Designing a minibinder against a bacterial DUF3090 family protein

The target is a DUF3090 family protein from bacteria, possibly a single domain of it.

Target sequence: MAFEHHEFELLTVLVAEAIGEPGHRRFRLIAGTEGDLVSLWMEKEQLRALGLAVEQLIEQLGTAGYPVDDLQPDPAPLNGDVPPTAPEYVVSKMAIGYDDERHQLAIFAHDIEQDDDDAPVFAGRATLPAAMALAEEIARVVAAGRPRCPRCGAPIGPEGHVCPHNNGHLPWSPE

Starting binder sequence: DDSYFLVNFPKPSGNILIVLFPGVTREELREELRRLLENEELRRIYRDYIDEDEDIEELIRRLVEAAFRQQ

This is the structural model for those sequences.
Amino acid sequence: MAFEHHEFELLTVLVAEAIGEPGHRRFRLIAGTEGDLVSLWMEKEQLRALGLAVEQLIEQLGTAGYPVDDLQPDPAPLNGDVPPTAPEYVVSKMAIGYDDERHQLAIFAHDIEQDDDDAPVFAGRATLPAAMALAEEIARVVAAGRPRCPRCGAPIGPEGHVCPHNNGHLPWSPE
Amino acid sequence: DDSYFLVNFPKPSGNILIVLFPGVTREELREELRRLLENEELRRIYRDYIDEDEDIEELIRRLVEAAFRQQ
């Protein structure tokens, strides 16, 4: 059985976003080209892991002597809304690659309903500046969550939290 | 556990592959890596990013060790 596969030689749209209210957010990548976009839904920790993978890949290039200090983020933004007809997937597995001949990063994503042996539903290449911009955006999107306790650094839920550095008095809470 | 492993393949050629796996046991990670490396279609897609000359079982052993060392 063949799945539909979306392959892009160069992504001109590559963005991350969170949708919904705090505590109930959904996360996705939007990737493709004008008129040919794909939505890749994932959990917060999947998106965080992708951003870390891009940062690790760029760090690896710098260690190998690639002039990463000259790289500047250059976003591949979404102009307008995602069309309602754009394909949507729920991501199960992801990989990123770097092609030393093309100097481009590749992103691969599998859908949760695919068999383990299926080719990824999504494969797209991006410039390193666009990948760098994506990693920075992911960090911002993921960090837009609950405030953190100034004493211990743990996230503070809507009910507050019992801080381990609390001296046995009232639980610390925001305001 | 909500964490993900970043499994970084060795790359004498200068190419890089990083695969993102959910938090799993060592045994589960071995099976996922074996499936990726032994499947003809997946290997074709990722082949340009990893060296083909290495013993698959030795490669899996090293990748699993590195992934759990980073945790």
């Amino acid at each position: 059985m063949a799945f539909e596969h979306h392959e892009f030689e160069l992504l001109t749209v590559l963005v991350a976003e969170a949708i919904g209210e705090p505590g109930h957010r959904r996360f996705r990548l939007i990737a493709g080209t004008e008129g040919d976009l794909v939505s890749l839904w994932m959990e917060k920790e999947q998106l965080r892991a992708l951003g870390l993978a891009v940062e690790q890949l760029i760090e690896q290039l710098g260690t190998a002597g690639y002039p990463v200090d000259d790289l500047q983020p250059d976003p591949a933004p979404l102009n307008g809304d995602v069309p309602p007809t754009a394909p949507e997937y729920v991501v199960s597995k992801m990989a990123i690659g770097y092609d030393d001949e093309r100097h481009q990063l590749a992103i691969f994503a599998h859908d949760i309903e695919q068999d383990d042996d299926d080719a990824p539903v999504f494969a797209g290449r991006a410039t390193l500046p666009a990948a760098m911009a994506l990693a920075e955006e992911i960090a911002r999107v993921v960090a837009a969550g609950r405030p953190r306790c100034p004493r211990c650094g743990a996230p503070i839920g809507p009910e507050g939290h019992v801080c381990p550095h609390n001296n046995g008095h009232l639980p610390w809470s925001p305001e | 556990d909500d964490s993900y492993f970043l499994v970084n393949f060795p790359k004498p050629s200068g190419n890089i592959l990083i695969v993102l796996f959910p938090g799993v046991t060592r045994e589960e990670l071995r099976e996922e890596l074996r499936r990726l490396l032994e499947n003809e279609e997946l290997r074709r897609i990722y082949r340009d990013y990893i060296d083909e000359d290495e013993d698959i079982e030795e490669l899996i052993r090293r990748l699993v060790e590195a992934a759990f060392r980073q945790q």

Every structure and every effect on binding described here comes from computation, not experiment.

Is binding predicted to be lost with Glu41→Lys/Ile45→Ala in the binder? No, it is gained. In the second helix, Glu41 only grazes target Asp117, whereas Lys41 rests against it and forms a salt bridge with target Asp118. Ala45 keeps the isoleucine's contact with target Pro120 but gives up Ala119. A positive charge plausibly suits this acidic loop, though neither mutation is tested alone. This design replaces the start as the reference, the best so far, on which the next round builds.

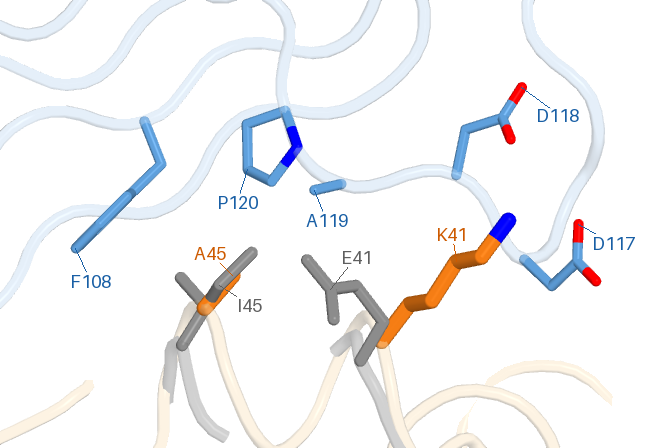
Ile45→Ala and Glu41→Lys near target Asp117, Asp118 and Pro120, with old side chains gray, new ones orange and target residues blue. Dashes in these pictures mark polar contacts in a single prediction; the text counts only contacts that most of the models share.

What is the predicted consequence of Asn8→Tyr/Tyr46→Ser? Greatly reduced binding, so the reference stays. There, first-strand Asn8 hydrogen-bonds to target Gln60, while second-helix Tyr46 lies against target Ala95, Phe108 and Pro120 and hydrogen-bonds to His110. The variant cannot be placed reliably on the target, so its contacts are unknown. Serine is probably too small to replace the ring, but Tyr8 may also be responsible.

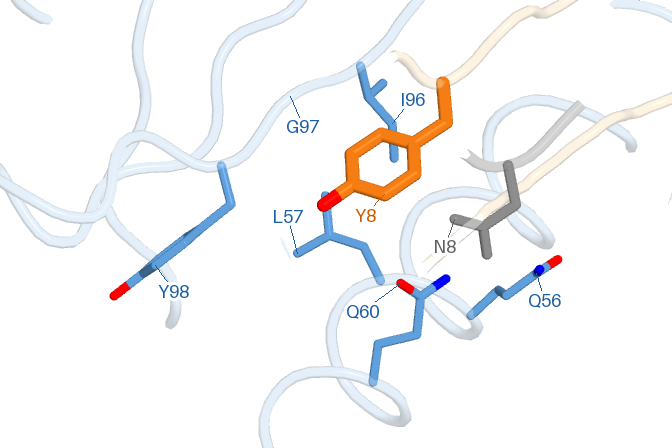
Asn8→Tyr near target Gln56, Leu57 and Gln60, with the variant laid onto the earlier design's pose.

Does Ser13→Asn/Tyr49→Phe tend to improve or spoil binding? It improves predicted binding, and both loop mutations are kept. Ser13 has no lasting contact, and Asn13 just brushes target Asp100. Phe49 retains the tyrosine's contacts with target Gly97, Tyr98 and Phe108 but loses its hydrogen bond to Arg125. Binder Tyr4 also loses one to target Gln46. The hydroxyl at 49 seems dispensable, although the contacts do not explain the gain.

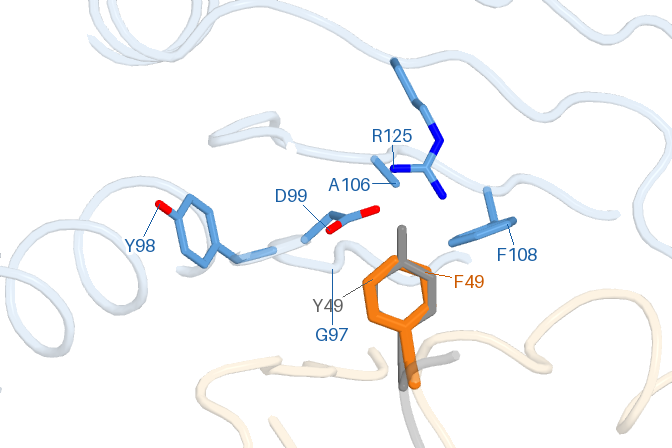
Tyr49→Phe among target Gly97, Tyr98, Phe108 and Arg125.

In which direction does Ser3→Pro move predicted binding? Upward, and the proline joins the reference. Neither residue touches the target consistently in this comparison. Proline may stiffen the loop leading into the first strand, but that is conjecture.

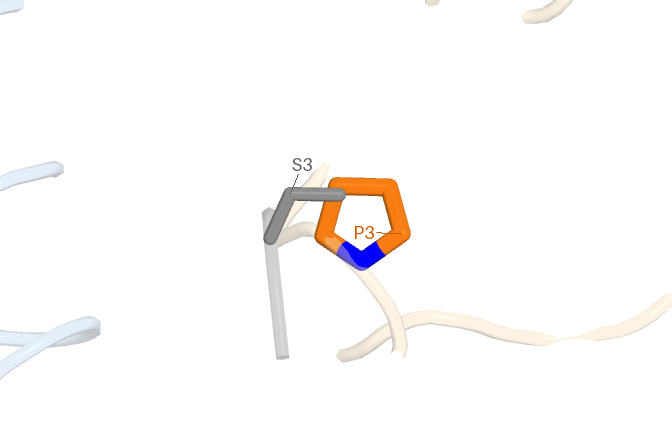
Ser3→Pro, with no target residue near enough to draw.

Does modelled binding decline with Asp2→Ser/Asn8→Met/Pro10→Arg/Asn39→Ser? No, it improves, and all four carry forward. On the first strand, Met8 trades a hydrogen bond to target Gln60 for side-chain packing, while Arg10 hydrogen-bonds to that glutamine, which Pro10 only skims. Loop residue Ser39 turns a simple contact with target Asp117 into a hydrogen bond to its backbone. Position 2 stays out of contact. Among other shifts, binder Asn15 and Leu17 now meet target Asp99 and Phe108, respectively. The new hydrogen bonds may help, but no mutation can be credited separately.

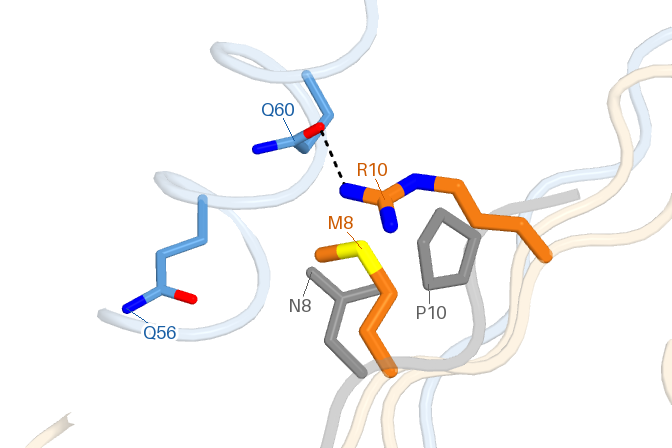
Asn8→Met and Pro10→Arg beside target Gln56 and Gln60.

How would you sum up Arg10→Met/Asn15→Asp? Binding is predicted to weaken, and the reference is unchanged. Met10 touches target Gln60 but cannot reproduce the arginine's hydrogen bond. On the second strand, Asp15 still bonds to the backbone of target Asp100, yet brings a negative charge close to Asp99, where Asn15 sits uncharged. Repulsion and the missing bond are both plausible costs.

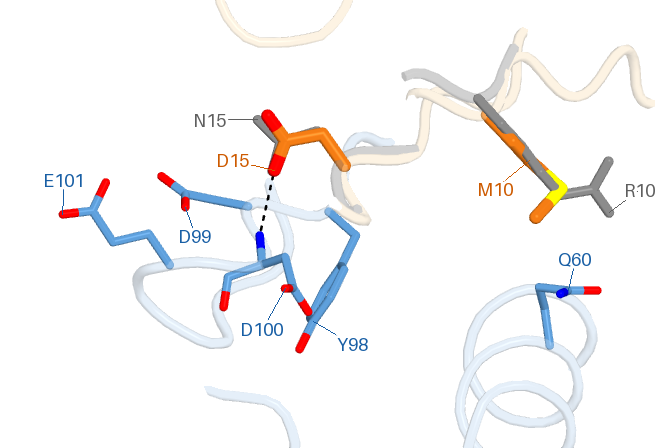
Asn15→Asp and Arg10→Met with target Gln60, Asp99 and Asp100.

Could you tell me whether Phe5→Asp/Met8→Pro helps or harms binding? The prediction is severe harm, so neither is kept. Position 5 has no regular target contact as either residue, and Pro8 loses the methionine's contact with target Gln60. Both positions lie in the first strand, where proline removes a backbone hydrogen-bond donor and aspartate is generally a poor fit. Damage to the binder's own sheet may therefore contribute.

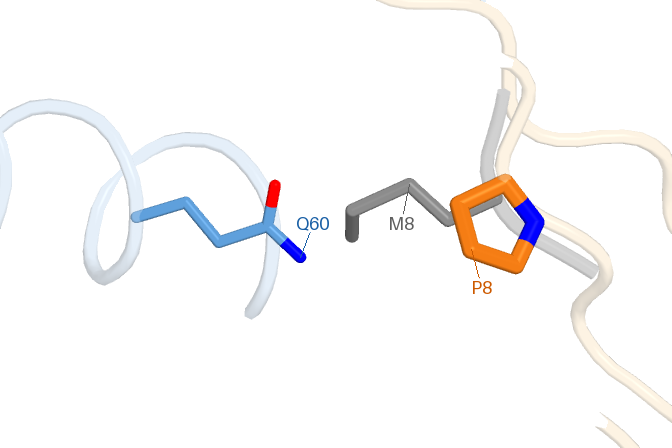
Met8→Pro beside target Gln60.

Which way does binding go with Leu42→Phe/Phe49→Leu? Steeply downward in the prediction, and the pair is dropped. In the second helix, Phe42 makes only slight contact with target Asp117, against which Leu42 sits snugly. Leu49 loses target Phe108 and scarcely reaches Gly97 and Tyr98. Leucine may cover this patch less well than a flat ring, though the bulkier residue at 42 could share the blame.

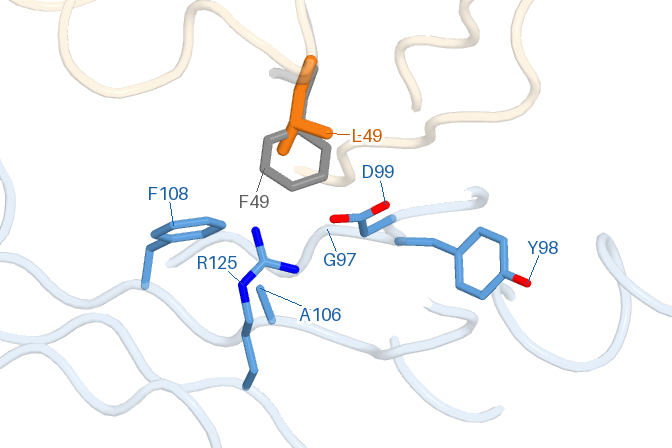
Phe49→Leu near target Gly97, Tyr98 and Phe108.

Is predicted binding lost with Val19→Ile/Phe49→Met? Yes, it falls sharply, and the reference stands. Second-strand Ile19 touches target Ala95 just as valine does. Met49 keeps target Gly97 and picks up Asp99, but leaves Tyr98 and Phe108. The salt bridge from binder Asp48 to target Arg125 also disappears. This again suggests a need for a ring at 49, without clearing Ile19.

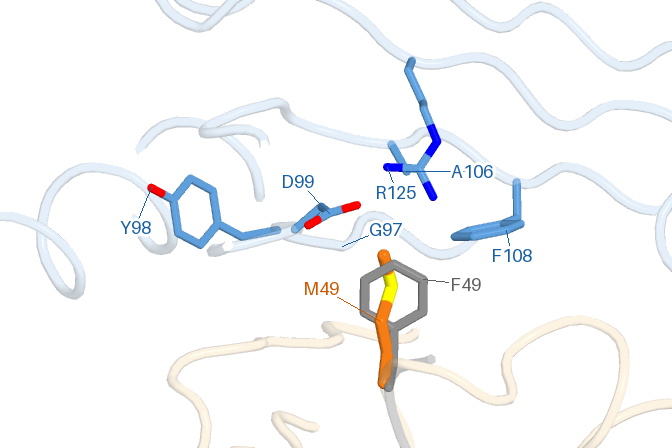
Phe49→Met near target Gly97, Tyr98, Asp99 and Phe108.

What does Phe21→Tyr/Gly23→Arg mean for binding? A predicted enhancement, making this the new reference. Position 21 in the second strand and position 23 in the following loop make no sustained target contact before or after. Binder Arg35 gains a contact with target Asp117, so the benefit may be indirect, but its cause is unclear.

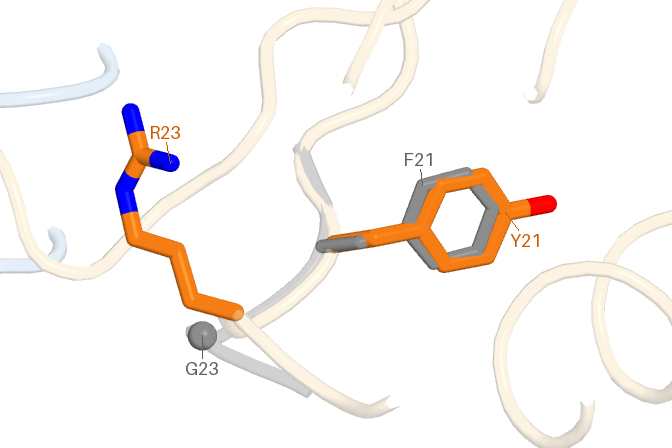
Phe21→Tyr and Gly23→Arg, with no target residue within drawing range.

Does Leu59→Glu/Ile60→Val tend to improve or spoil binding? It seems to do neither in the model, and is not adopted. Both positions are in the third helix and remain off the interface. A salt bridge appears between binder Glu32 and target Lys93, without evident net benefit.

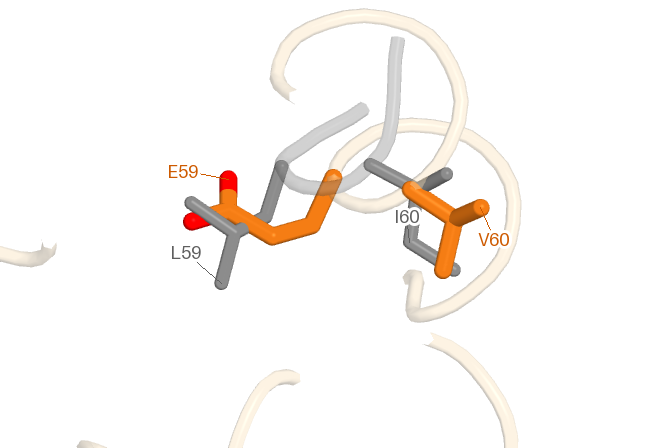
Leu59→Glu and Ile60→Val, with no target residue close enough to show.

In which direction, if any, does Arg35→Lys/Gln71→Arg shift binding? Predicted binding hardly moves, so the reference is retained. In the first helix, Arg35 lies against target Asp116 and Asp117, while Lys35 touches only Asp116 but forms a salt bridge with it. Terminal position 71 stays clear of the target. Either positive residue at 35 appears to suit the acidic loop.

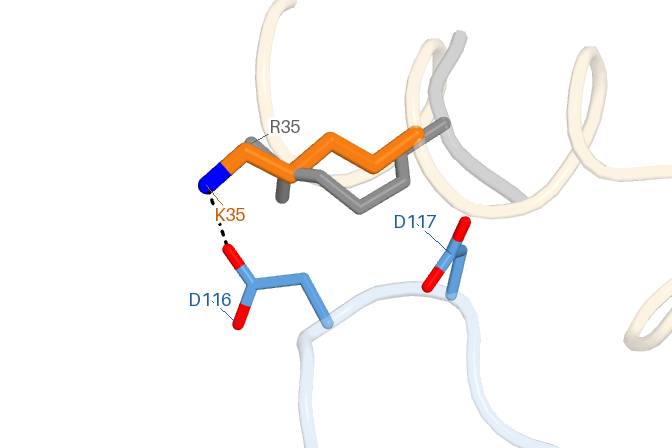
Arg35→Lys beside target Asp116 and Asp117.

Is binding expected to suffer with Leu42→Val/Phe49→Leu? Yes, greatly, and both are discarded. Val42 exchanges the leucine's firm contact with target Asp117 for glancing ones with His110 and Asp117 through Ala119. Leu49 meets target Gly97, Asp99 and Phe108 but loses Tyr98. Since it reaches Phe108 this time, losing that contact cannot explain every setback at 49. Ring shape may matter, although position 42 changes too.

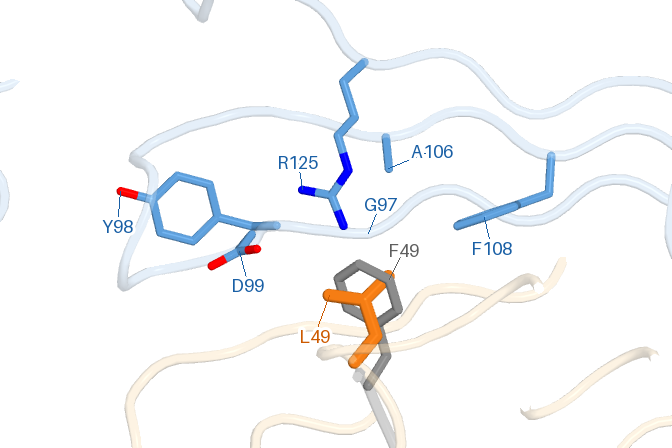
Phe49→Leu with target Gly97, Tyr98, Asp99 and Phe108.

What is the computed effect of Asn15→Leu/Tyr46→Leu? Much weaker binding, leaving the reference in place. Leu15 gives up the contact with target Asp99 and the hydrogen bond to the Asp100 backbone, only brushing Tyr98 and Asp100. Leu46 still meets target Phe108 but loses Ala95 and the hydrogen bond to His110. Hydrophobic bulk alone seems a poor substitute for these polar groups, though their separate shares are unknown.

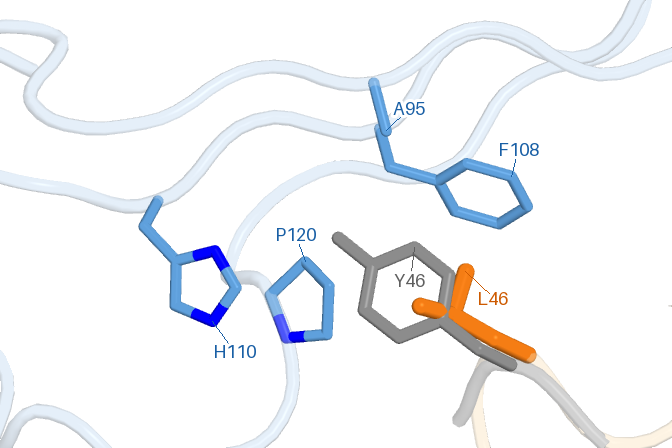
Tyr46→Leu near target Ala95, Phe108 and His110.

Would Glu40→Pro improve or spoil binding? Neither, by prediction, and it is not carried forward. Neither residue engages the target. Binder Lys41 gains packing against target Asp118, while binder Ser39 loses its bond to the backbone of target Asp117. Position 40 opens the second helix, where proline is often tolerated.

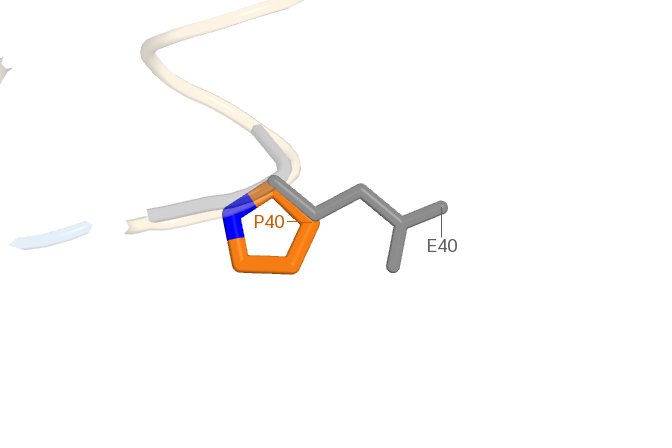
Glu40→Pro, with no target residue near enough to appear.

The best design overall is the reference from round ten, which carries Asp2→Ser/Ser3→Pro/Asn8→Met/Pro10→Arg/Ser13→Asn/Phe21→Tyr/Gly23→Arg/Asn39→Ser/Glu41→Lys/Ile45→Ala/Tyr49→Phe. It is predicted to bind far better than the start, with a confidently modelled interface.

Final binder sequence: DSPYFLVMFRKPNGNILIVLYPRVTREELREELRRLLESEKLRRAYRDFIDEDEDIEELIRRLVEAAFRQQ

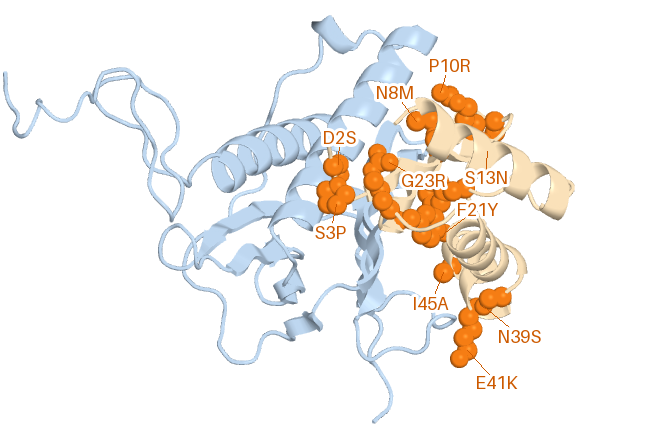
The final complex, with the target pale blue, the binder pale orange and side chains that differ from the start as orange spheres.

What does this target want from a binder? The predictions favor designs that pair a strand with its own: binder Ile16, Ile18 and Leu20 make backbone hydrogen bonds to target Tyr98, Ile96 and Met94. Binder Tyr4, Leu6, Ile18 and Leu20 supply hydrophobic surface against the target helix from Glu45 to Leu57, although none of these residues is varied. Binder Met8 and hydrogen-bonding Arg10 meet target Gln60.

Around target Phe108, the favored binder residues are aromatic: tyrosine at 46, which also bonds to target His110, and phenylalanine at 49. Along the target's acidic Asp116 to Asp118 loop, the predictions favor positive side chains at binder positions 35 and 41, with serine at 39 and leucine at 42. Neutral, polar asparagine suits binder position 15, beside target Asp99.

The things to avoid, all inferred from combined mutations, are losing the ring at binder position 46 or 49, aspartate or leucine at 15, phenylalanine or valine at 42, and proline at 8 or aspartate at 5 within the first strand.